The target is a transposase family protein, or possibly one domain of it, from a Cardinium endosymbiont of Tipula unca. The site, spread over several helices and their adjoining loops, is approached by an antibody Fv.

Target sequence: MALTYKKLSKYPHSLRRLVGIELSQLNAILTSLTPIWSKHLRNSYDRPGRYYKHDLGSMVSLLLIYYRSYTTQEFVGYLFDLDKSNVCRIIKKLEPLLASRF

Starting design: VH: EVKLEESGGGLVQPGGSLKLSCAASGFTFRGFGESWVRQTPDKRLELVAATFLEGAITYYPDSVKGRFTISRDRAKNTLYLQMSSLKSEDTAMYYCTRDTMESFLFMGYWGQGTLVTVSA VL: DIVMTQSQKFMSTSVGDRVTVTCKASQNVNNFLAWYQQKPGQSPKGLIYSATNRASGVPDRFIGSGSGTDFTLTISNVQSGDLAEYFCQQYYRSPLTFGAGTKLELK

A model of the two together, with the target as the first chain:
Amino acid sequence: MALTYKKLSKYPHSLRRLVGIELSQLNAILTSLTPIWSKHLRNSYDRPGRYYKHDLGSMVSLLLIYYRSYTTQEFVGYLFDLDKSNVCRIIKKLEPLLASRF
Amino acid sequence: EVKLEESGGGLVQPGGSLKLSCAASGFTFRGFGESWVRQTPDKRLELVAATFLEGAITYYPDSVKGRFTISRDRAKNTLYLQMSSLKSEDTAMYYCTRDTMESFLFMGYWGQGTLVTVSA
Amino acid sequence: DIVMTQSQKFMSTSVGDRVTVTCKASQNVNNFLAWYQQKPGQSPKGLIYSATNRASGVPDRFIGSGSGTDFTLTISNVQSGDLAEYFCQQYYRSPLTFGAGTKLELK
Repeated sequence: MALTYKKLSKYPHSLRRLVGIELSQLNAILTSLTPIWSKHLRNSYDRPGRYYKHDLGSMVSLLLIYYRSYTTQEFVGYLFDLDKSNVCRIIKKLEPLLASRF
Repeated sequence: EVKLEESGGGLVQPGGSLKLSCAASGFTFRGFGESWVRQTPDKRLELVAATFLEGAITYYPDSVKGRFTISRDRAKNTLYLQMSSLKSEDTAMYYCTRDTMESFLFMGYWGQGTLVTVSA
Repeated sequence: DIVMTQSQKFMSTSVGDRVTVTCKASQNVNNFLAWYQQKPGQSPKGLIYSATNRASGVPDRFIGSGSGTDFTLTISNVQSGDLAEYFCQQYYRSPLTFGAGTKLELK
């Protein structure tokens, strides 16, 4: 079964160990990113047909797990049921959005 | 043992330049953030440069923007601060910091600092 | 910018006492709040993260509390080694900003 934000949020203790922040902190980040992400999706018209398999919470969780652990993009892809190329794409897309929040 | 060591501080005239280094060792590392924090003579702390998410994000306050540049050499595990157009207001103890496995962006590791004095 | 206010610059105490240092944020920082301790002649040291969690190696007598805008650091059974300056810092939003510090001194 693939990791998701929904599954991680059921276990706040494990989420903190994997993601490196408290569930409440992750939720605060997601709240601040949601309007930025929505605007970004509207402005991505130069890539017709592209969609994201996972919700924003799951993608941010993936990014934070990747940077917190000494693991490969392939391994986090296995955890989230994504191939390496999609993991790379998610990381590249989310890094500047997360940067704009900080 | 986790250790951060700053170097490169010294006395410099206004308008001058310095490059600070922070050598890191003992890290089994995937921290998200590295930064430079200065402490002025009045003991106030100010973040003057930060980088995180493997360099995807850099931040500078307006007080140093355009004059200071943070960079790193991954092979040497060393963080740098290039300072130019220095002003007397830049006189401070400069610390490098890194976040910890405990929390994202928590400055859990601090070096011992390197003193920069900008004076005519 | 989020302004972090520590209203007391100095606090006097005695060994064995209980002391409370306060910190107020100008806007909601959730629990993205850290406390740092700086002993004379030393660099700052991370004390509390996420408003309430002690960093590794920090004694149980250091208790962080609060969320949103109002935060406290309580030191019970003050030891001579606790005589230091304490800084709060928000890491909710850039620029990451520090309080001006509260210096804990012996009576």

All structures and binding outcomes here come from prediction, and none is measured. Numbering runs sequentially along each chain rather than by an antibody scheme. Binder residues are marked heavy or light, and unmarked residues belong to the target. Each variant is made from the best design so far, the baseline, and replaces it only by ranking higher.

## Heavy A56K

Heavy A56, in CDR-H2, rests against E95. The mutation is predicted to strengthen binding and enters the baseline. Lysine keeps the packing and adds a salt bridge to E95, so charge complementarity is the likely reason.

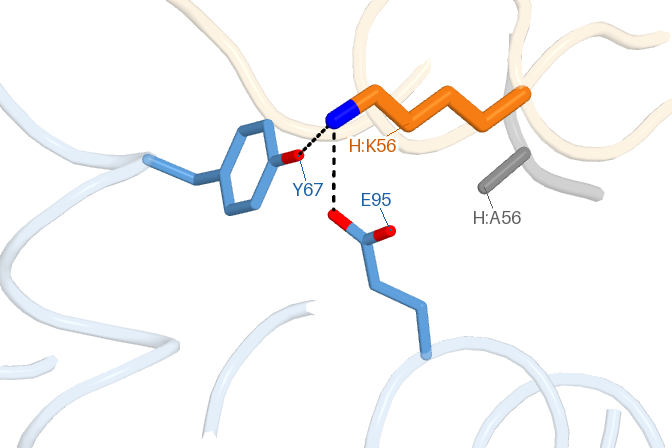
Heavy A56K beside Y67 and E95, with the old side chain gray, the new one orange and target residues blue. Only one of the repeated predictions is pictured each time, with dashes for its possible hydrogen bonds; the text follows the consensus of the predictions, so the two can differ.

## Heavy F52Y

Heavy F52, also in CDR-H2, has no steady contact with the target. The variant ranks about the same, and the baseline stands. Tyrosine only grazes F102, and its hydroxyl seems to add little.

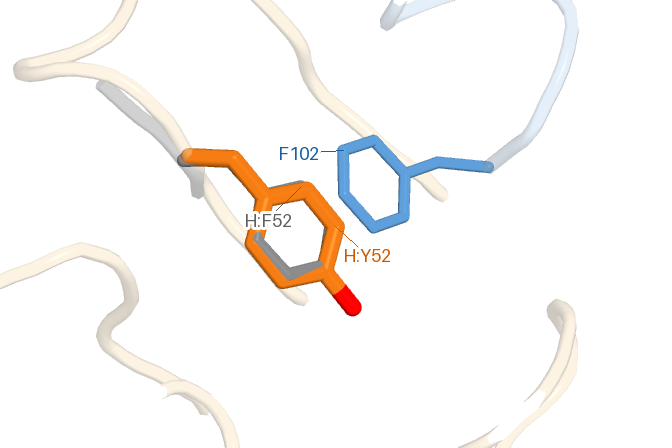
Heavy F52Y near F102.

## Light F32D

Light F32, in CDR-L1, lies against Q25 and I29. Aspartate is predicted to weaken binding greatly. No reliable complex emerges, plausibly because a small charged group cannot replace a ring covering nonpolar surface.

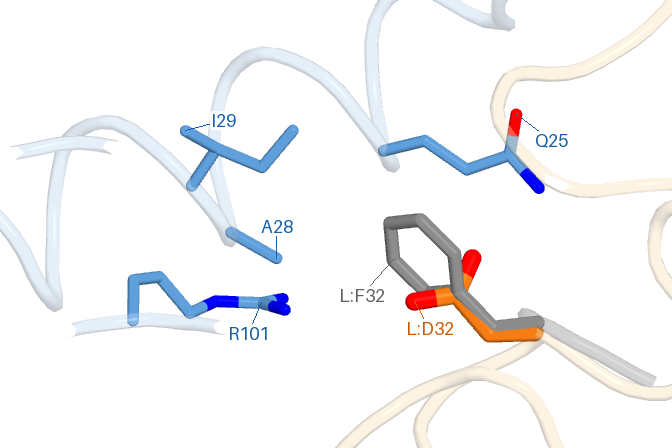
Light F32D laid onto the baseline pose, with Q25, A28 and I29.

## Light F32Y

The same ring over Q25 and I29 now gains a hydroxyl. This variant ranks far lower, and its placement is uncertain. The patch may have little tolerance for added polarity or bulk.

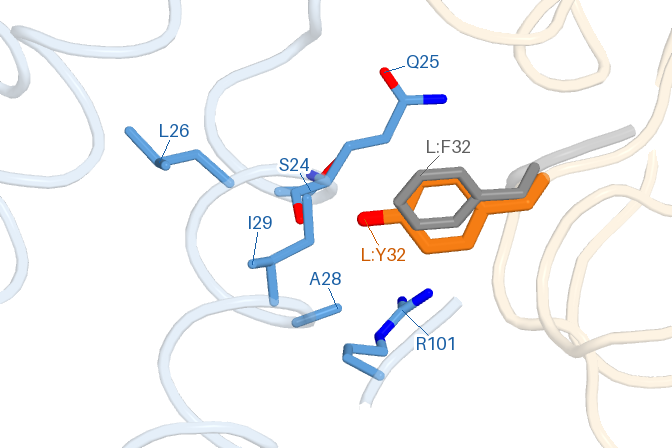
Light F32Y laid onto the baseline pose, with Q25, A28 and I29.

## Heavy L53E and light S94F

Heavy L53, in CDR-H2, touches Y67 and E95, while light S94, in CDR-L3, hydrogen-bonds to the backbone of F102. The pair is predicted to bind far worse and yields no dependable pose. Repulsion from E95 or crowding near F102 could be responsible.

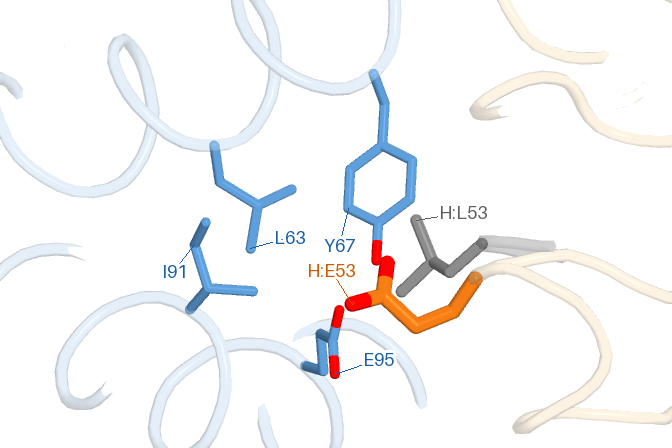
Heavy L53E laid onto the baseline pose, with Y67 and E95.

## Heavy K56R

Heavy K56 packs against E95 and forms a salt bridge with it. Arginine is predicted to diminish binding. The bridge survives, but heavy R30 loses its packing with Y66 and heavy G31 its backbone bond to Y67. The larger cation may shift the neighboring loop's fit.

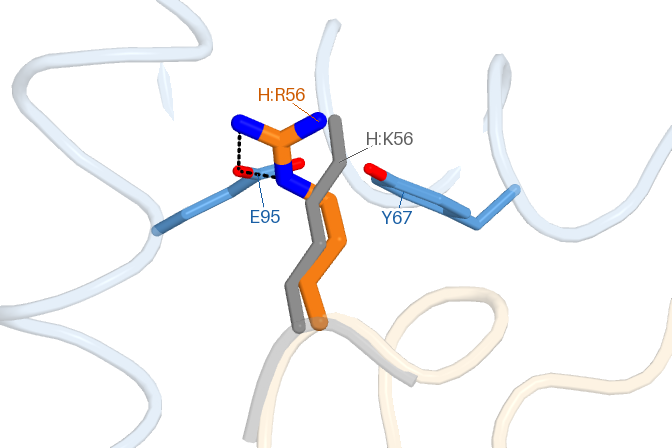
Heavy K56R beside Y67 and E95.

## Heavy F29S, light F32Y and light R93N

Heavy F29, in CDR-H1, bonds through its backbone to Y70, light F32 covers Q25 and I29, and light R93 sits near the like-charged R101. The variant ranks far lower and cannot be placed reliably. Light F32Y, very costly alone, could suffice to explain this.

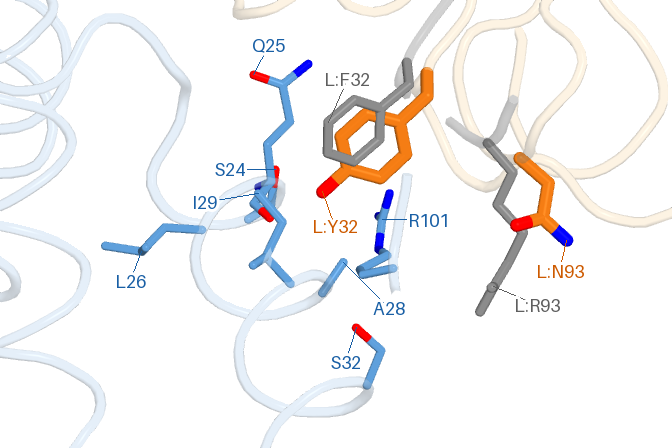
Light F32Y and light R93N laid onto the baseline pose, with Q25, I29 and R101.

## Heavy R30E, G31F and L105I

Heavy R30 hydrogen-bonds to the backbone of Y66, S69 and T71 and lies against Y66, Y67 and Y70. Heavy G31 shares a backbone bond with Y67, and heavy L105, in CDR-H3, touches F102. Together the mutations are predicted to weaken binding sharply. No trustworthy pose results, though charge reversal and added bulk in CDR-H1 are plausible causes.

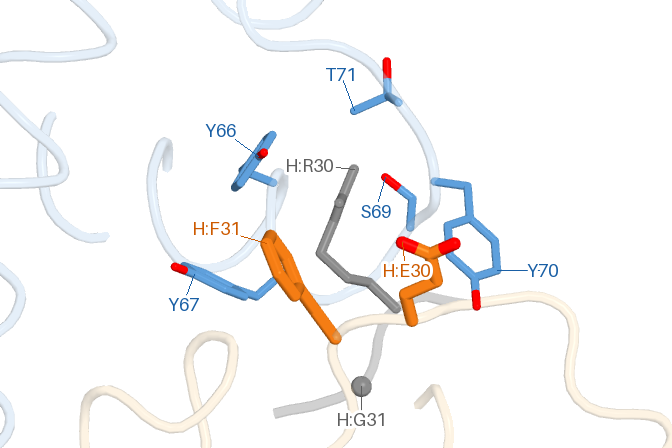
Heavy R30E and heavy G31F laid onto the baseline pose, with Y66, Y67, S69, Y70 and T71.

## Heavy F32L, I57Y and F104L

Heavy F32 touches L64 and L98, and heavy I57 touches A99. Heavy F104 meets I21, L64 and F102 and shares a backbone bond with G20. This variant ranks far higher and becomes the baseline.

Heavy Y57 spreads across E95, P96 and A99, heavy L32 meets L64 and Y67, and heavy L104 keeps its backbone bond while packing against G20 and L64. Heavy R30 also gains bonds to Y66 and Y67. Smaller leucines may let the loops settle while tyrosine covers more helix, but this variant cannot apportion the credit.

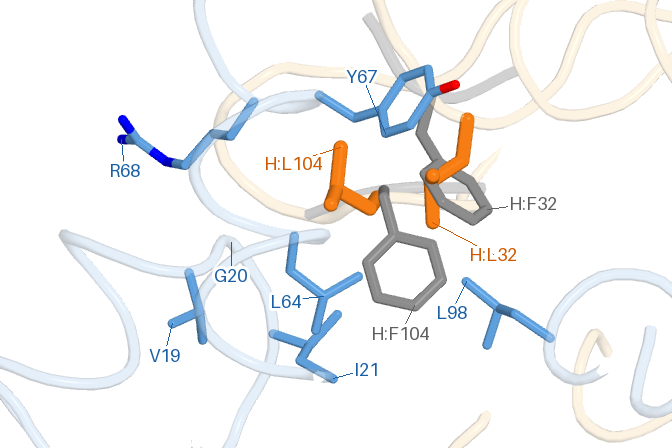
Heavy F104L and heavy F32L among G20, I21, L64, Y67 and L98.

## Heavy F29T and light R93K

Heavy F29 now packs against R68 and S69 besides bonding to Y70, and light R93 remains near R101. The pair is predicted to bind worse. Threonine keeps the backbone bond but loses the packing, and lysine merely brushes R101 and F102. Heavy R30 loses bonds to Y66 and S69, suggesting a loosened CDR-H1.

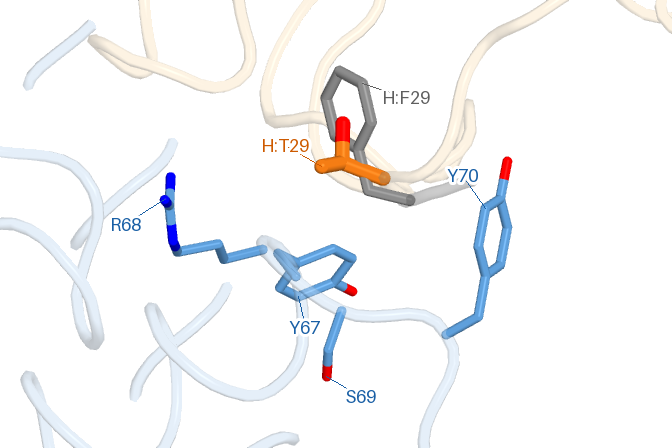
Heavy F29T beside R68, S69 and Y70.

## Heavy R30V, E54Q and L105F

Heavy R30 grips the stretch from Y66 to T71, heavy E54 touches Y67, and heavy L105 touches F102. The combination is predicted to diminish binding greatly. Heavy Q54 and heavy F105 keep those partners, the former adding Y70, but heavy V30 reaches only Y70. Loss of the arginine's hydrogen bonds is the likeliest cause, though it is not isolated here.

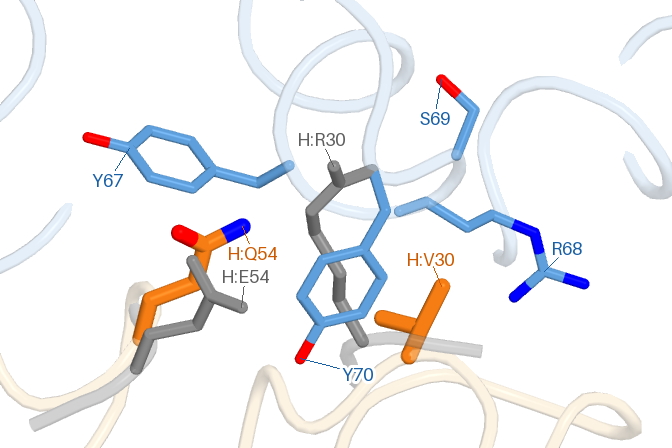
Heavy R30V and heavy E54Q near Y67, S69 and Y70, with the old binder laid onto the new pose.

## Heavy R30D and light S94D

Heavy R30 bonds to the backbone of Y66, S69 and T71, while light S94 leans on F102. With both as aspartate, the variant ranks far lower and has no convincing pose. A carboxylate cannot donate hydrogen bonds to backbone carbonyls as arginine does, which may account for part of the drop.

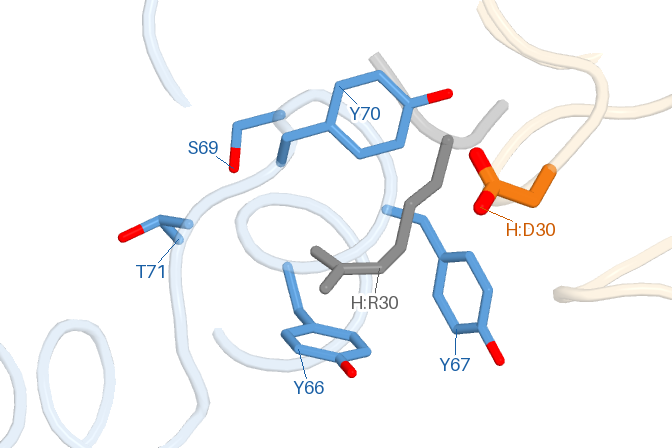
Heavy R30D laid onto the baseline pose, with Y66, S69 and T71.

## Heavy F29T

Heavy F29, which lies against R68 and S69, is now mutated alone. Threonine is predicted to weaken binding. It retains R68 and the backbone bond to Y70 but leaves S69, and heavy R30 again loses bonds to Y66 and S69. The ring probably helps position the adjacent arginine.

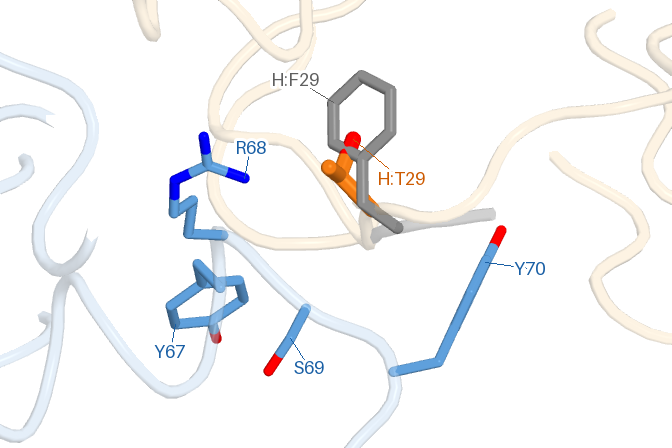
Heavy F29T with Y67, R68, S69 and Y70.

## Heavy G33L and light S94K

Heavy G33, in CDR-H1, makes no lasting target contact, and light S94 touches F102. The pair is predicted to boost binding and is carried forward. Light K94 keeps F102, hydrogen-bonds to the backbone of A99 and pairs backbone to backbone with R101. Heavy L33 still lacks a steady partner, yet heavy F52 now packs against L98 and A99, and heavy K56 bonds to Y67. Direct bonding and indirect loop shaping may both contribute.

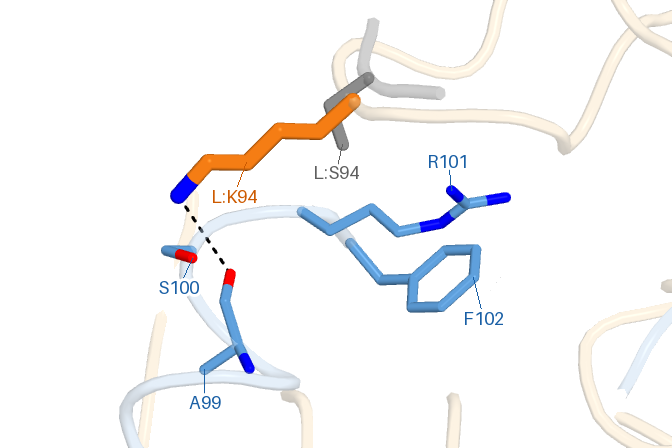
Light S94K beside A99, R101 and F102.

## Heavy F29T, heavy K56S and light K94S

Heavy F29 contacts R68, S69 and Y70, heavy K56 engages E95 and Y67, and light K94 holds A99, R101 and F102. The variant is predicted to bind far worse. Heavy T29 scarcely reaches the target, heavy S56 trades the salt bridge for a hydrogen bond, and light S94 contacts only F102. These losses probably accumulate.

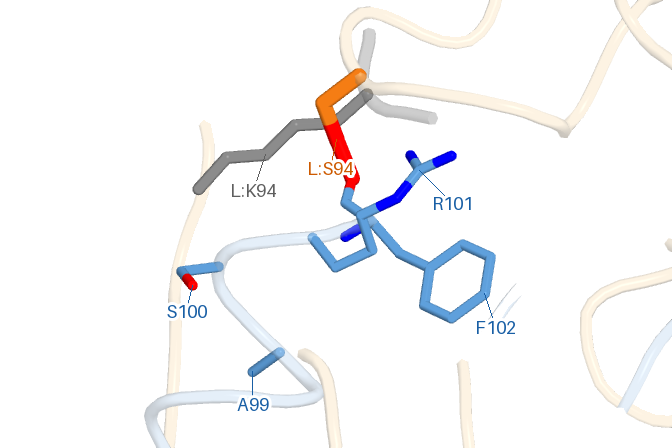
Light K94S beside A99, R101 and F102.

## Heavy R30F, light N31G and light F32W

Heavy R30 holds the Y66 to T71 stretch, light N31 hydrogen-bonds to S24 and Q25, and light F32 covers Q25, A28 and I29. This set ranks far lower. Light W32 touches I21, Q25, I29 and F102, but heavy F30 and light G31 hardly meet the target. Wider aromatic contact apparently cannot offset the lost hydrogen bonds, and the tryptophan's own effect is unknown.

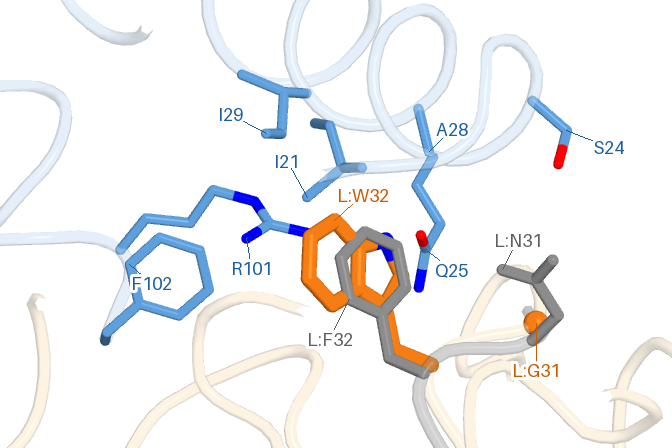
Light F32W and light N31G with I21, S24, Q25, I29 and F102.

## Heavy L32F

Heavy L32 rests against Y67. Restoring phenylalanine is predicted to weaken binding greatly. The ring reaches L63, L64, Y67 and L98, but heavy R30 loses its backbone pairing with Y67 and S69, and heavy F29 leaves S69. The bulkier residue seems to gain packing at the expense of the loop's alignment.

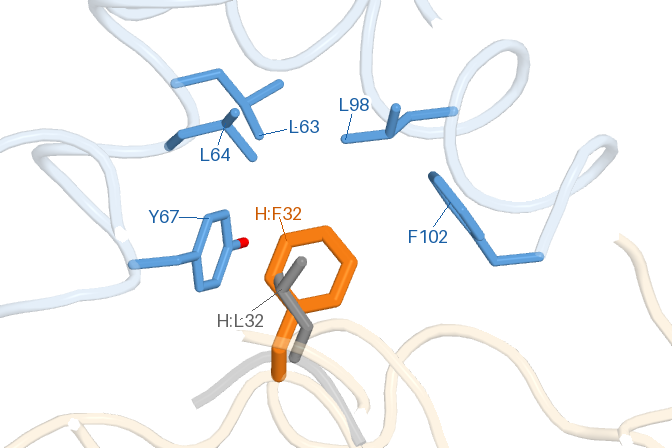
Heavy L32F among L63, L64, Y67 and L98.

## Heavy R30D

Heavy R30, bonded along the Y66 to T71 stretch, is the only residue changed. The variant ranks far lower. Aspartate finds no steady partner, and heavy F29 and heavy G31 lose their backbone bonds to Y70 and Y67. The arginine appears to anchor this part of CDR-H1.

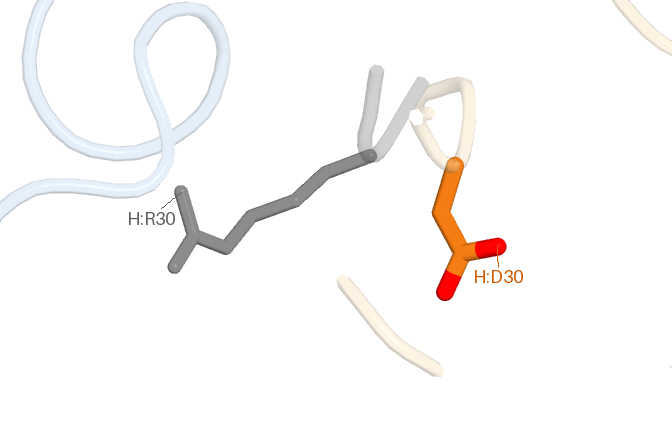
Heavy R30D, with the old binder laid onto the new pose and no target residue close enough to draw.

## The design and its site

The best design carries heavy F32L, G33L, A56K, I57Y and F104L with light S94K. It ranks far higher than the start, and its interface is predicted with confidence.

Final design: VH: EVKLEESGGGLVQPGGSLKLSCAASGFTFRGLLESWVRQTPDKRLELVAATFLEGKYTYYPDSVKGRFTISRDRAKNTLYLQMSSLKSEDTAMYYCTRDTMESLLFMGYWGQGTLVTVSA VL: DIVMTQSQKFMSTSVGDRVTVTCKASQNVNNFLAWYQQKPGQSPKGLIYSATNRASGVPDRFIGSGSGTDFTLTISNVQSGDLAEYFCQQYYRKPLTFGAGTKLELK

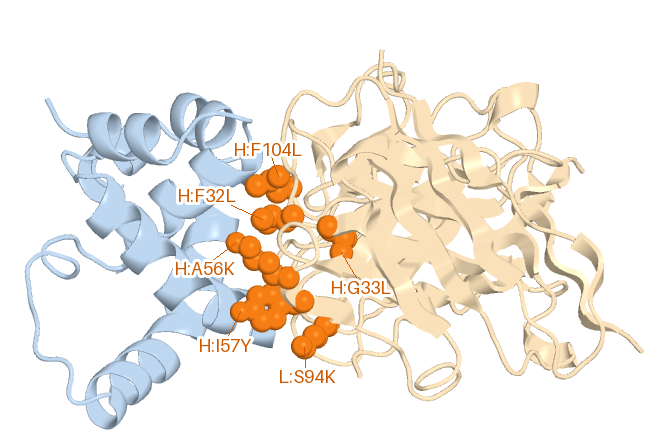
The whole final complex, with the target pale blue, the binder pale orange and side chains that differ from the start as orange spheres.

The predictions favor a CDR-H1 that follows the target's backbone from Y66 to T71, with arginine at heavy 30, phenylalanine at heavy 29 and leucine at heavy 32. They prefer lysine at heavy 56 opposite E95, even over arginine, and phenylalanine at light 32 over Q25 and I29. Heavy Y57 across E95 to A99, heavy L104 near G20 and L64, light K94 at the target's C-terminal end and heavy L33 are supported only as parts of combinations.

The predictions disfavor an acid at heavy 30, threonine at heavy 29, phenylalanine at heavy 32, and aspartate or tyrosine at light 32. On this target, extra packing appears to be a poor trade when it costs the backbone hydrogen bonds of CDR-H1.